The surface that the binder covered on the bacterial endoribonuclease YbeY ran from a beta strand and the loop following it across to a neighbouring helix. It was a mixed surface, with aromatic rings and a proline set among acidic and basic side chains. The binder was a nanobody, numbered here sequentially along its chain, as is the target. Nobody measured binding: every structure and outcome below came from a structure prediction model.

Target sequence: MITINVEQSVLKDEQKLPKDLIMHVQEAVNGTVPMKKDGVIEVAFVSEAHIQRLNRTHRGKDTITDVLSFEYPDQKDIIGDVAICYNQAKRQAQEGILKEVVDLLVHGILHVLGYDHEKSGQDKLMFSLQDKIVDLLL

Starting nanobody sequence: QVQLQESGGGLVQAGGSLRLSCAASGSDFSDDDMGWYRQAPGKQREFVAISEPRSTDYAGSVKGRFTISRDNAKNTVYLQMNSLEPEDTAVYYCNVIIGHYKYWGQGTQVTVSA

Predicted complex (target, then binder):
Amino acid sequence: MITINVEQSVLKDEQKLPKDLIMHVQEAVNGTVPMKKDGVIEVAFVSEAHIQRLNRTHRGKDTITDVLSFEYPDQKDIIGDVAICYNQAKRQAQEGILKEVVDLLVHGILHVLGYDHEKSGQDKLMFSLQDKIVDLLL
Amino acid sequence: QVQLQESGGGLVQAGGSLRLSCAASGSDFSDDDMGWYRQAPGKQREFVAISEPRSTDYAGSVKGRFTISRDNAKNTVYLQMNSLEPEDTAVYYCNVIIGHYKYWGQGTQVTVSA
């Protein structure tokens, strides 16, 4: 079972995810993903400059991206983190910013849980889980 | 096994300075990012500084006061902290980022008294 802690104090109040929605995301992930991990996933919204630096360091790309995830392989309580760039999500949103942020959040959580759409045979599983979870929230 | 050990923490008066060290072992980290984060009681761990192979970056709250540096021959990263304020009081953690993994040290306490 996972717990999702979202740090969003850097966002304006109207941009923040409602606490009940965060709870529903957590419940949907725990109810949908066949998981072997227990722990906390820390989520933070970060500036464009911050996520660009993380993307350069992590992926070898010096661009702004929407979401990055990191696993903590030898930690007991916190098992990973997710960084989301709100401004990039806003630019790319097609069905509203709230849905886009939720999609990125679920995507990032699945990466922390060890799913990787770039590995052969895992892309369909990860996107299927992502779609199933998001459907529970709509 | 990647292992990180921080040292150099302690008690210091406001306006003072400390230098933190983080010795890393288990690999050659010359091409990896090493950084410093901190966690005050009841708060999430927050970014302080990062040393990439060819560049550095800092949180806005420490820019101009803190300097990160590294010695690749020793697999060691340093944090020089000047003009310390009580708000800098936290446990300071070193990390290294390898791909999509972050590895963390055990932390060193920094306490800044008024």
């Amino acid at each position: 079972m996972i717990t999702i802690n979202v740090e969003q104090s850097v966002l304006k109040d109207e941009q923040k995810l409602p606490k009940d929605l965060i709870m529903h995301v957590q419940e949907a992930v725990n109810g949908t993903v066949p998981m072997k991990k227990d722990g906390v996933i820390e989520v933070a919204f970060v500036s464009e400059a911050h996520i660009q630096r993380l993307n350069r360091t992590h992926r070898g790309k010096d661009t702004i991206t929407d979401v990055l995830s990191f696993e903590y392989p030898d930690q007991k309580d916190i098992i990973g983190d997710v960084a989301i760039c709100y401004n990039q999500a806003k630019r790319q949103a097609q069905e509203g910013i709230l849905k886009e942020v939720v999609d990125l959040l679920v995507h990032g959580i699945l990466h922390v849980l060890g799913y990787d759409h770039e590995k052969s045979g895992q892309d369909k599983l990860m996107f299927s889980l992502q779609d199933k979870i998001v459907d529970l929230l709509l | 096994q990647v292992q990180l050990q921080e040292s150099g923490g302690g008690l210091v008066q406001a306006g003072g300075s400390l230098r933190l060290s983080c010795a890393a072992s288990g690999s050659d980290f010359s091409d990896d990012d090493m950084g410093w984060y901190r966690q005050a009681p009841g708060k999430q761990r927050e970014f302080v500084a990062i040393s990439e192979p060819r560049s550095t970056d800092y949180a806005g709250s420490v820019k101009g006061r803190f300097t990160i540096s590294r010695d690749n021959a020793k697999n060691t990263v340093y944090l020089q902290m000047n003009s310390l304020e009580p708000e800098d009081t936290a446990v300071y953690y070193c990390n290294v980022i390898i791909g999509h993994y972050k590895y963390w040290g055990q932390g060193t306490q920094v306490t800044v008294s008024a």

At the outset, the binder's CDR3 lay along the target's F70, E71, Y72 and P73, and the framework residue W104 rested against the target's Y72 and Q75. The binder's CDR2 met the target's R53 and R56, while its CDR1 reached the target's T57. Each trial made one or more replacements in the baseline, meaning the best design so far, and was judged against it.

With S55Y, I97N and Y101L in trial 1, predicted binding weakened. In CDR3, I97 had rested on the target's F70 and Y101 against the target's E71 and P73, whereas S55 in CDR2 had no lasting contact. The model could not place the variant reliably, so its new contacts were unknown. Putting a polar amide beside a phenyl ring, or taking a ring away from a proline, could each have been costly, but the three replacements could not be judged separately. The baseline stood.

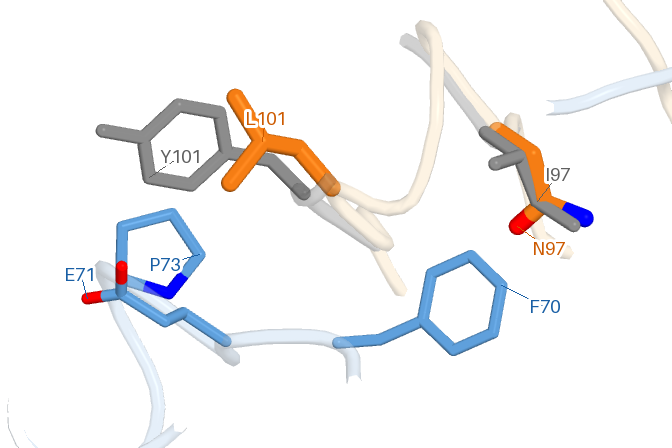
Binder replacements Y101L and I97N overlaid near target F70, E71 and P73, with old side chains in gray, new ones in orange and target residues in blue. In every panel, a dashed line is a polar contact in that particular model; some don't hold up in repeat predictions, and the text doesn't count them.

Were the binder to take on E52N, trial 2 predicted, the result would be an improvement in binding. The glutamate in CDR2 had formed a salt bridge with the target's R56, while the shorter, neutral asparagine only grazed the target's T57. These contacts did not explain the gain, though they showed that a modelled salt bridge was not necessarily worth keeping. E52N entered the baseline.

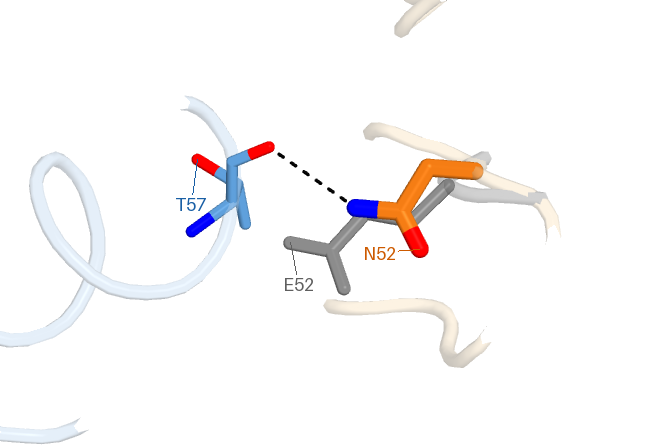
An overlay of binder replacement E52N beside target T57.

The thing to know about K102Y, in trial 3, was that it greatly weakened the predicted interaction. K102 in CDR3 had lain against the target's F70 and Y72, made a backbone-to-backbone hydrogen bond with the target's E71, and formed a salt bridge with the target's D81. Lysine suited this spot, since its hydrocarbon stem could lie along rings while its charged tip reached an acid. The tyrosine variant had no dependable placement, plausibly because a bulky, neutral ring could not do both jobs. Lysine stayed.

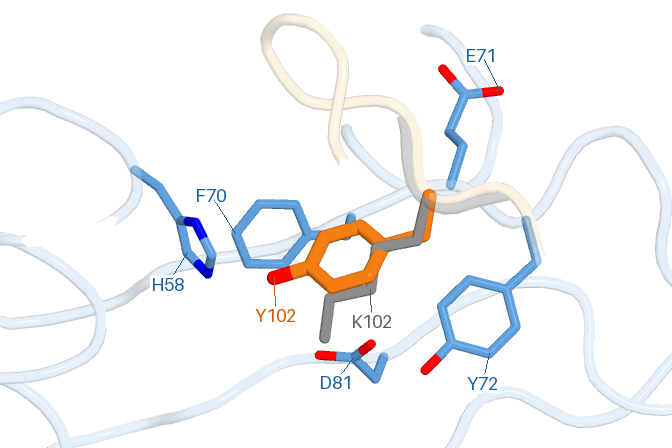
An overlay of binder replacement K102Y among target F70, E71, Y72 and D81.

The D33S, I97L and K102V variant of trial 4 was one to drop, with far worse predicted binding. D33 in CDR1 had touched the target's T57 and hydrogen-bonded to its H58, and I97 had leaned on the target's H58 and F70. No trustworthy arrangement emerged for the variant. Valine at 102 had neither the reach nor the charge to pair with the target's D81, which made it a reasonable suspect, although the other two replacements may have contributed.

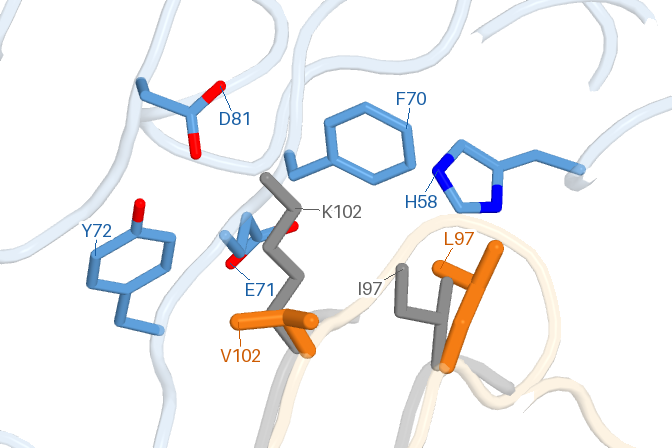
An overlay of binder replacements K102V and I97L near target H58, F70, Y72 and D81.

With Y101W in trial 5, predicted binding held about steady. Tryptophan lay against the target's E71 and P73, just as tyrosine had. A flat aromatic face is a good partner for a proline ring, and either residue apparently supplied enough of one. The larger ring brought no clear advantage, so the baseline kept tyrosine.

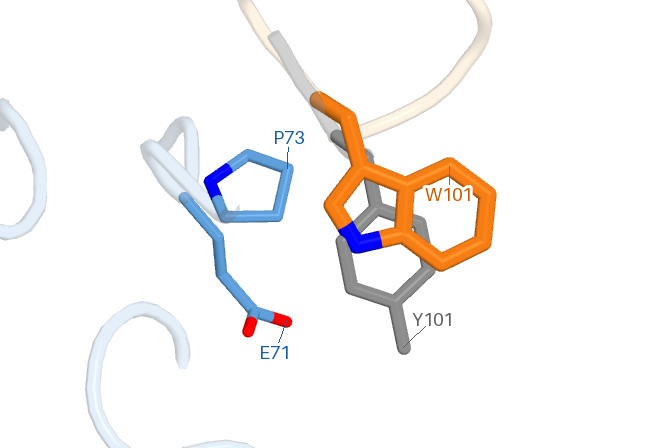
Binder replacement Y101W beside target E71 and P73.

Were the binder to take on Y103F, according to trial 6, the result would be a large loss of binding. Y103, at the end of CDR3, had rested against P73 and D74 in the target's loop, and the model found no convincing position for the variant. Only a hydroxyl group had been removed. It may have suited the polar surroundings of D74, but no hydrogen bond had been seen there, so the size of the loss went unexplained. Tyrosine was retained.

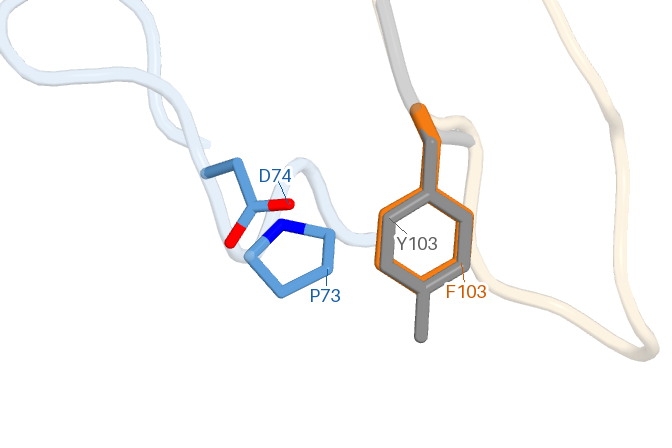
An overlay of binder replacement Y103F beside target P73 and D74.

The thing to know about I97P, G99D and Y101R, combined in trial 7, was that they sharply weakened the modelled interaction. All three lay in CDR3, where I97 had met the target's H58 and F70, G99 had brushed that same F70, and Y101 had covered the target's E71 and P73. The variant's position was uncertain. Adding a proline and removing a glycine both restrict a backbone, so the loop may have lost its shape, but no single replacement could be blamed. None was kept.

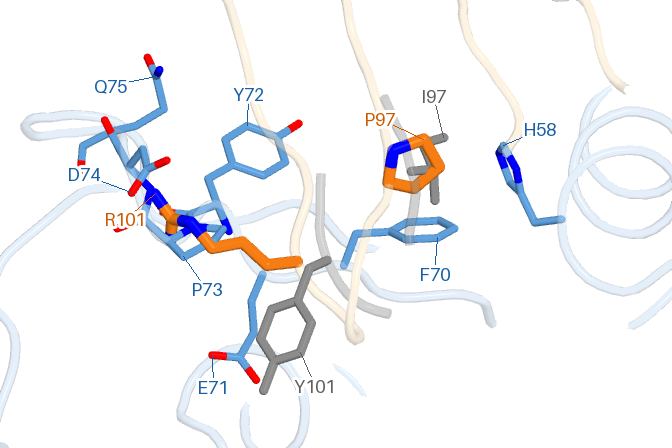
An overlay of binder replacements Y101R and I97P near target H58, F70, E71 and P73.

The H100K variant of trial 8 was a keeper, predicted to bind the target better. Histidine at this CDR3 position had touched the target's E71 and shared a backbone hydrogen bond with it. Lysine preserved that bond and added a salt bridge to the same glutamate. The likely benefit was a flexible, dependably positive side chain next to an acid, where histidine would be mostly neutral. H100K joined E52N in the baseline.

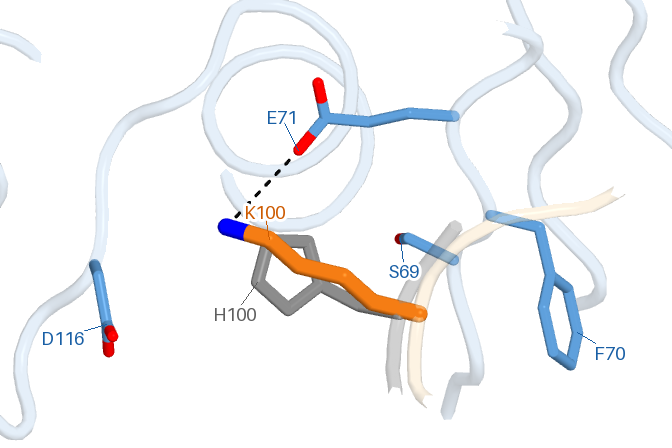
Binder replacement H100K near target S69, F70, E71 and D116.

With R54G in trial 9, predicted binding was essentially unchanged. Neither the arginine nor the glycine at this CDR2 position kept up any contact with the target, which probably explained why so large a side chain could go unmissed. The replacement was not adopted from this trial.

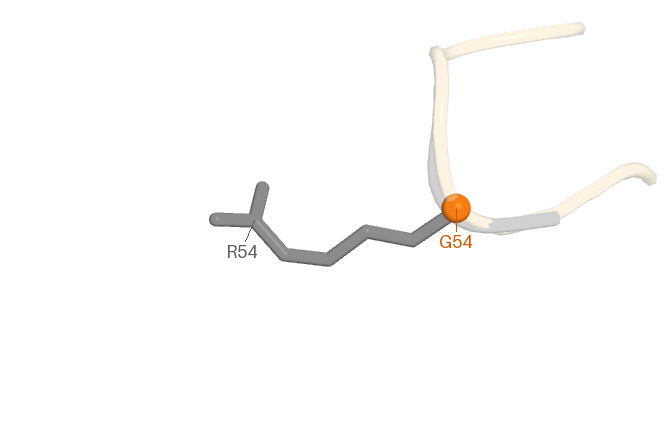
Binder replacement R54G, with no target residue near enough to be drawn.

Were the binder to take on K102M, trial 10 indicated, the predicted result would be a loss of binding. Methionine still lay against the target's F70 and Y72 and kept the backbone bond to its E71, but the salt bridge to its D81 was gone. Some added contact between the binder's K100 and that E71 did not compensate. Set beside the larger loss with tyrosine, this suggested that a slender, flexible chain preserved the fit and that the positive tip added something more. The baseline kept K102.

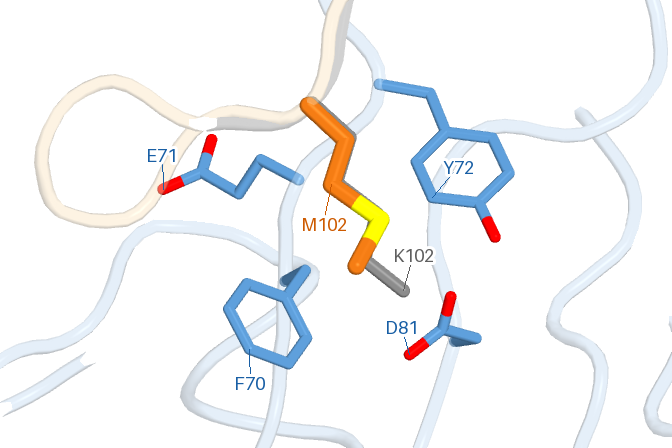
Binder replacement K102M among target F70, E71, Y72 and D81.

The thing to know about D32N, R54G and S55G, made together in trial 11, was that they strengthened the predicted interaction. Position 32 in CDR1 had no persistent contact before or after. In CDR2, G54 now brushed the target's R53 and R56, and position 55 shifted its faint contact from that R56 to R53. Adjacent glycines may have let the loop settle against the helix, but such light contacts hardly accounted for the gain. R54G alone had been neutral, so the benefit presumably required at least one of its companions. All three were carried forward.

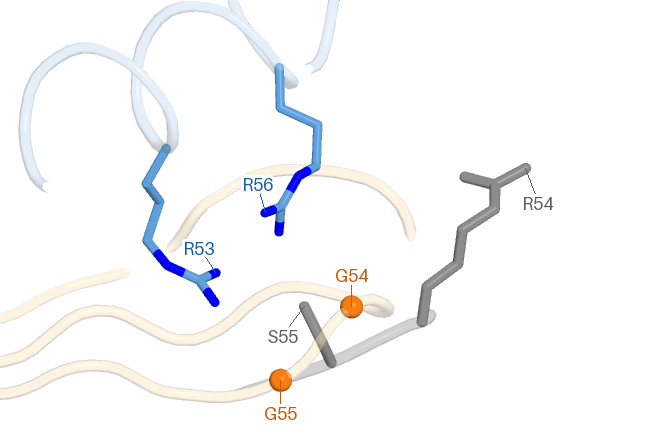
Binder replacements S55G and R54G near target R53 and R56.

The K100I variant of trial 12 was one to discard, with much poorer predicted binding. K100 had held the target's E71 through both its backbone and its charge, and the isoleucine variant could not be positioned with any certainty. Lost charge seemed an incomplete explanation, because histidine had been accommodated without a salt bridge. A branched, wholly nonpolar side chain may simply have been a poor neighbour for the glutamate. Lysine remained.

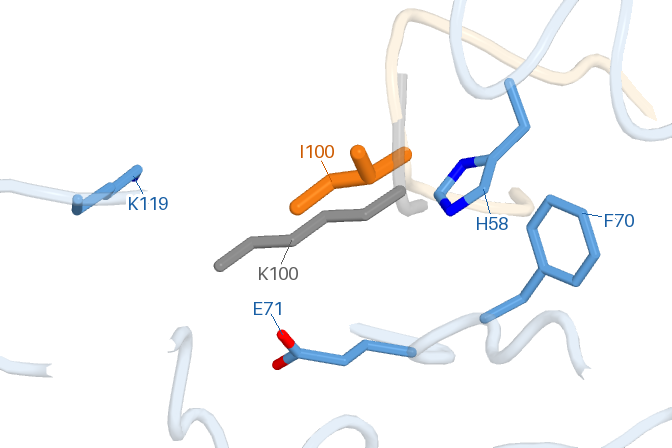
An overlay of binder replacement K100I near target H58, F70, E71 and K119.

With D57R in trial 13, predicted binding fell steeply. D57 in CDR2 had lain against R53 on the target's helix, and in the starting design the two had formed a salt bridge. The model offered no reliable complex for the variant. A long, positive side chain beside a target arginine could have brought both repulsion and crowding. The baseline kept aspartate.

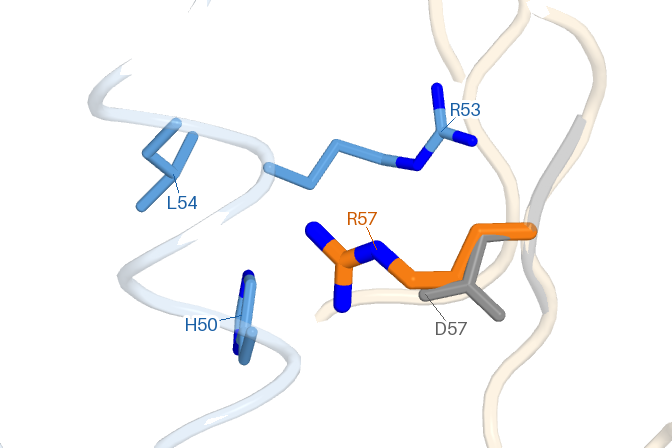
An overlay of binder replacement D57R near target H50, R53 and L54.

Were the binder to take on Y101D, by the prediction of trial 14, the result would be weaker binding. Aspartate still touched the target's P73, but it put a negative charge close to the target's E71, where tyrosine had offered a neutral ring. Repulsion and the smaller surface were the likely costs, in keeping with the earlier tolerance of tryptophan. Y101 stayed.

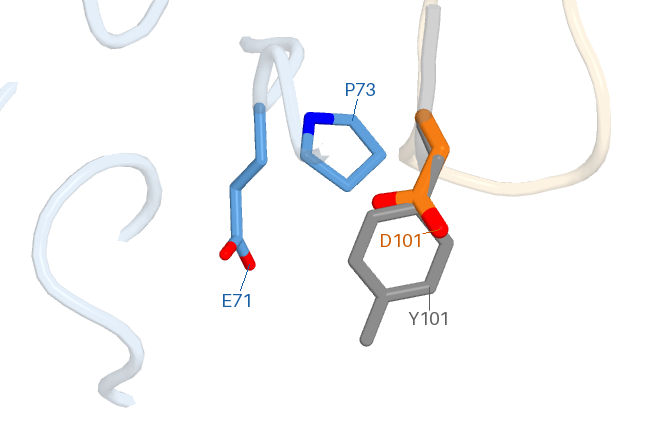
Binder replacement Y101D beside target E71 and P73.

The thing to know about D33A, in trial 15, was that it strengthened the computed interaction. D33 had touched and hydrogen-bonded to the target's T57, whereas alanine only skimmed the target's R53. The larger changes came in CDR2: the binder's I50 now rested on the target's L54, and its N52 lay against the target's R53 and hydrogen-bonded to the target's D62, while its D57 lost contact with R53. Trimming the aspartate seemed to have let CDR2 find a better seat on the helix. D33A entered the baseline.

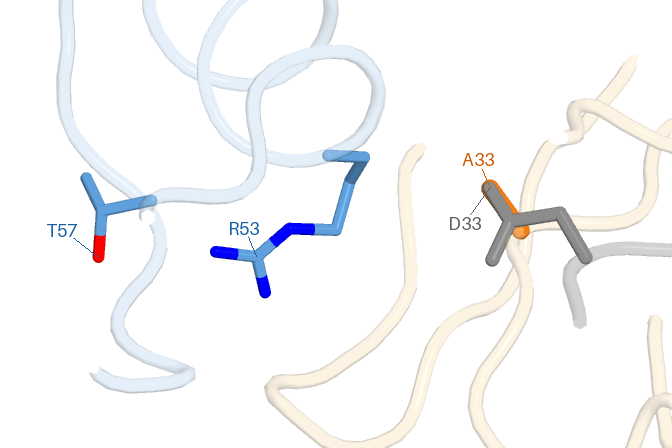
Binder replacement D33A near target R53 and T57.

The G54F, T56V and I97E variant of trial 16 was a reject, predicted to bind far worse. In CDR2, G54 had lightly touched the target's R53 and D62, and T56 had brushed the same R53. In CDR3, I97 had rested on the target's F70. The variant had no clear placement. A ring in place of glycine might have crowded the loop, and a charge in place of isoleucine would have suited F70 poorly, but their effects could not be told apart.

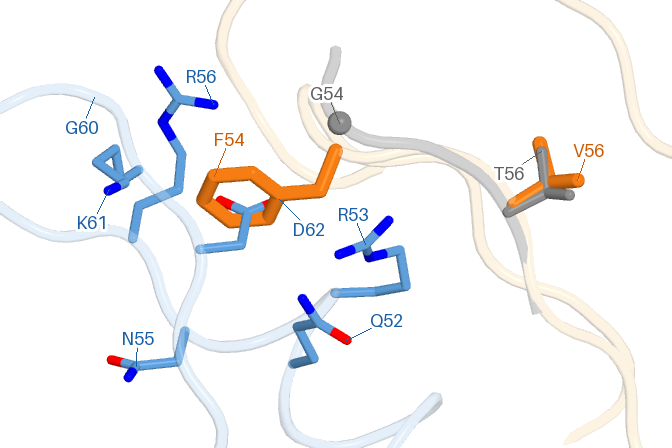
An overlay of binder replacements G54F and T56V near target R53, N55, R56 and D62.

The best design overall was therefore that of trial 15, carrying D32N, D33A, E52N, R54G, S55G and H100K. It was predicted to bind far better than the starting nanobody, and the model was confident of its interface.

Final nanobody sequence: QVQLQESGGGLVQAGGSLRLSCAASGSDFSDNAMGWYRQAPGKQREFVAISNPGGTDYAGSVKGRFTISRDNAKNTVYLQMNSLEPEDTAVYYCNVIIGKYKYWGQGTQVTVSA

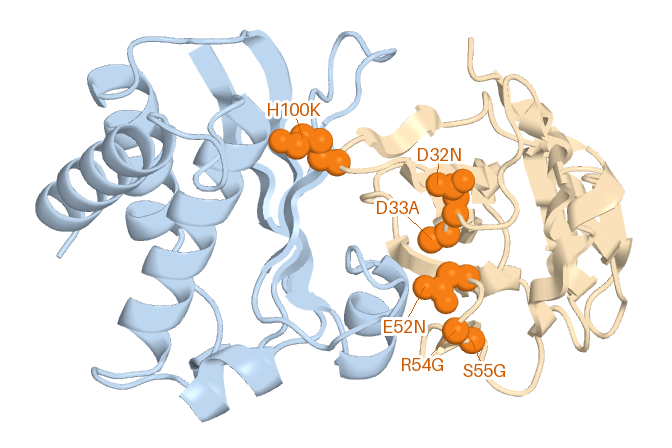
The whole final complex, with the target in pale blue, the binder in pale orange and side chains that differ from the start as orange spheres.

Along the target's strand and loop, the predictions favored a CDR3 that bonded to the backbone of E71 through binder positions 100 and 102. Lysine did best at 102, lying along the target's F70 and Y72 and reaching its D81. Lysine also did best at 100, although its salt bridge was absent from the final model. An aromatic ring at 101 and tyrosine specifically at 103 suited the target's P73. The binder's I97 on F70 and W104 on Y72 and Q75 completed this patch, but neither was tested alone.

At the helix, the predictions favored a small residue at binder position 33 and asparagine over glutamate at 52, with the glycines at 54 and 55 supported only as part of a group. In the final model, the binder's I50 lay against the target's R53 and L54, its N52 bonded to the target's D62 and the backbone of R53, and its D57 bonded to the target's S47 and the backbone of H50. The replacements to avoid, by these predictions, were a neutral residue at 102, isoleucine at 100, an acid at 101, phenylalanine at 103 and arginine at 57.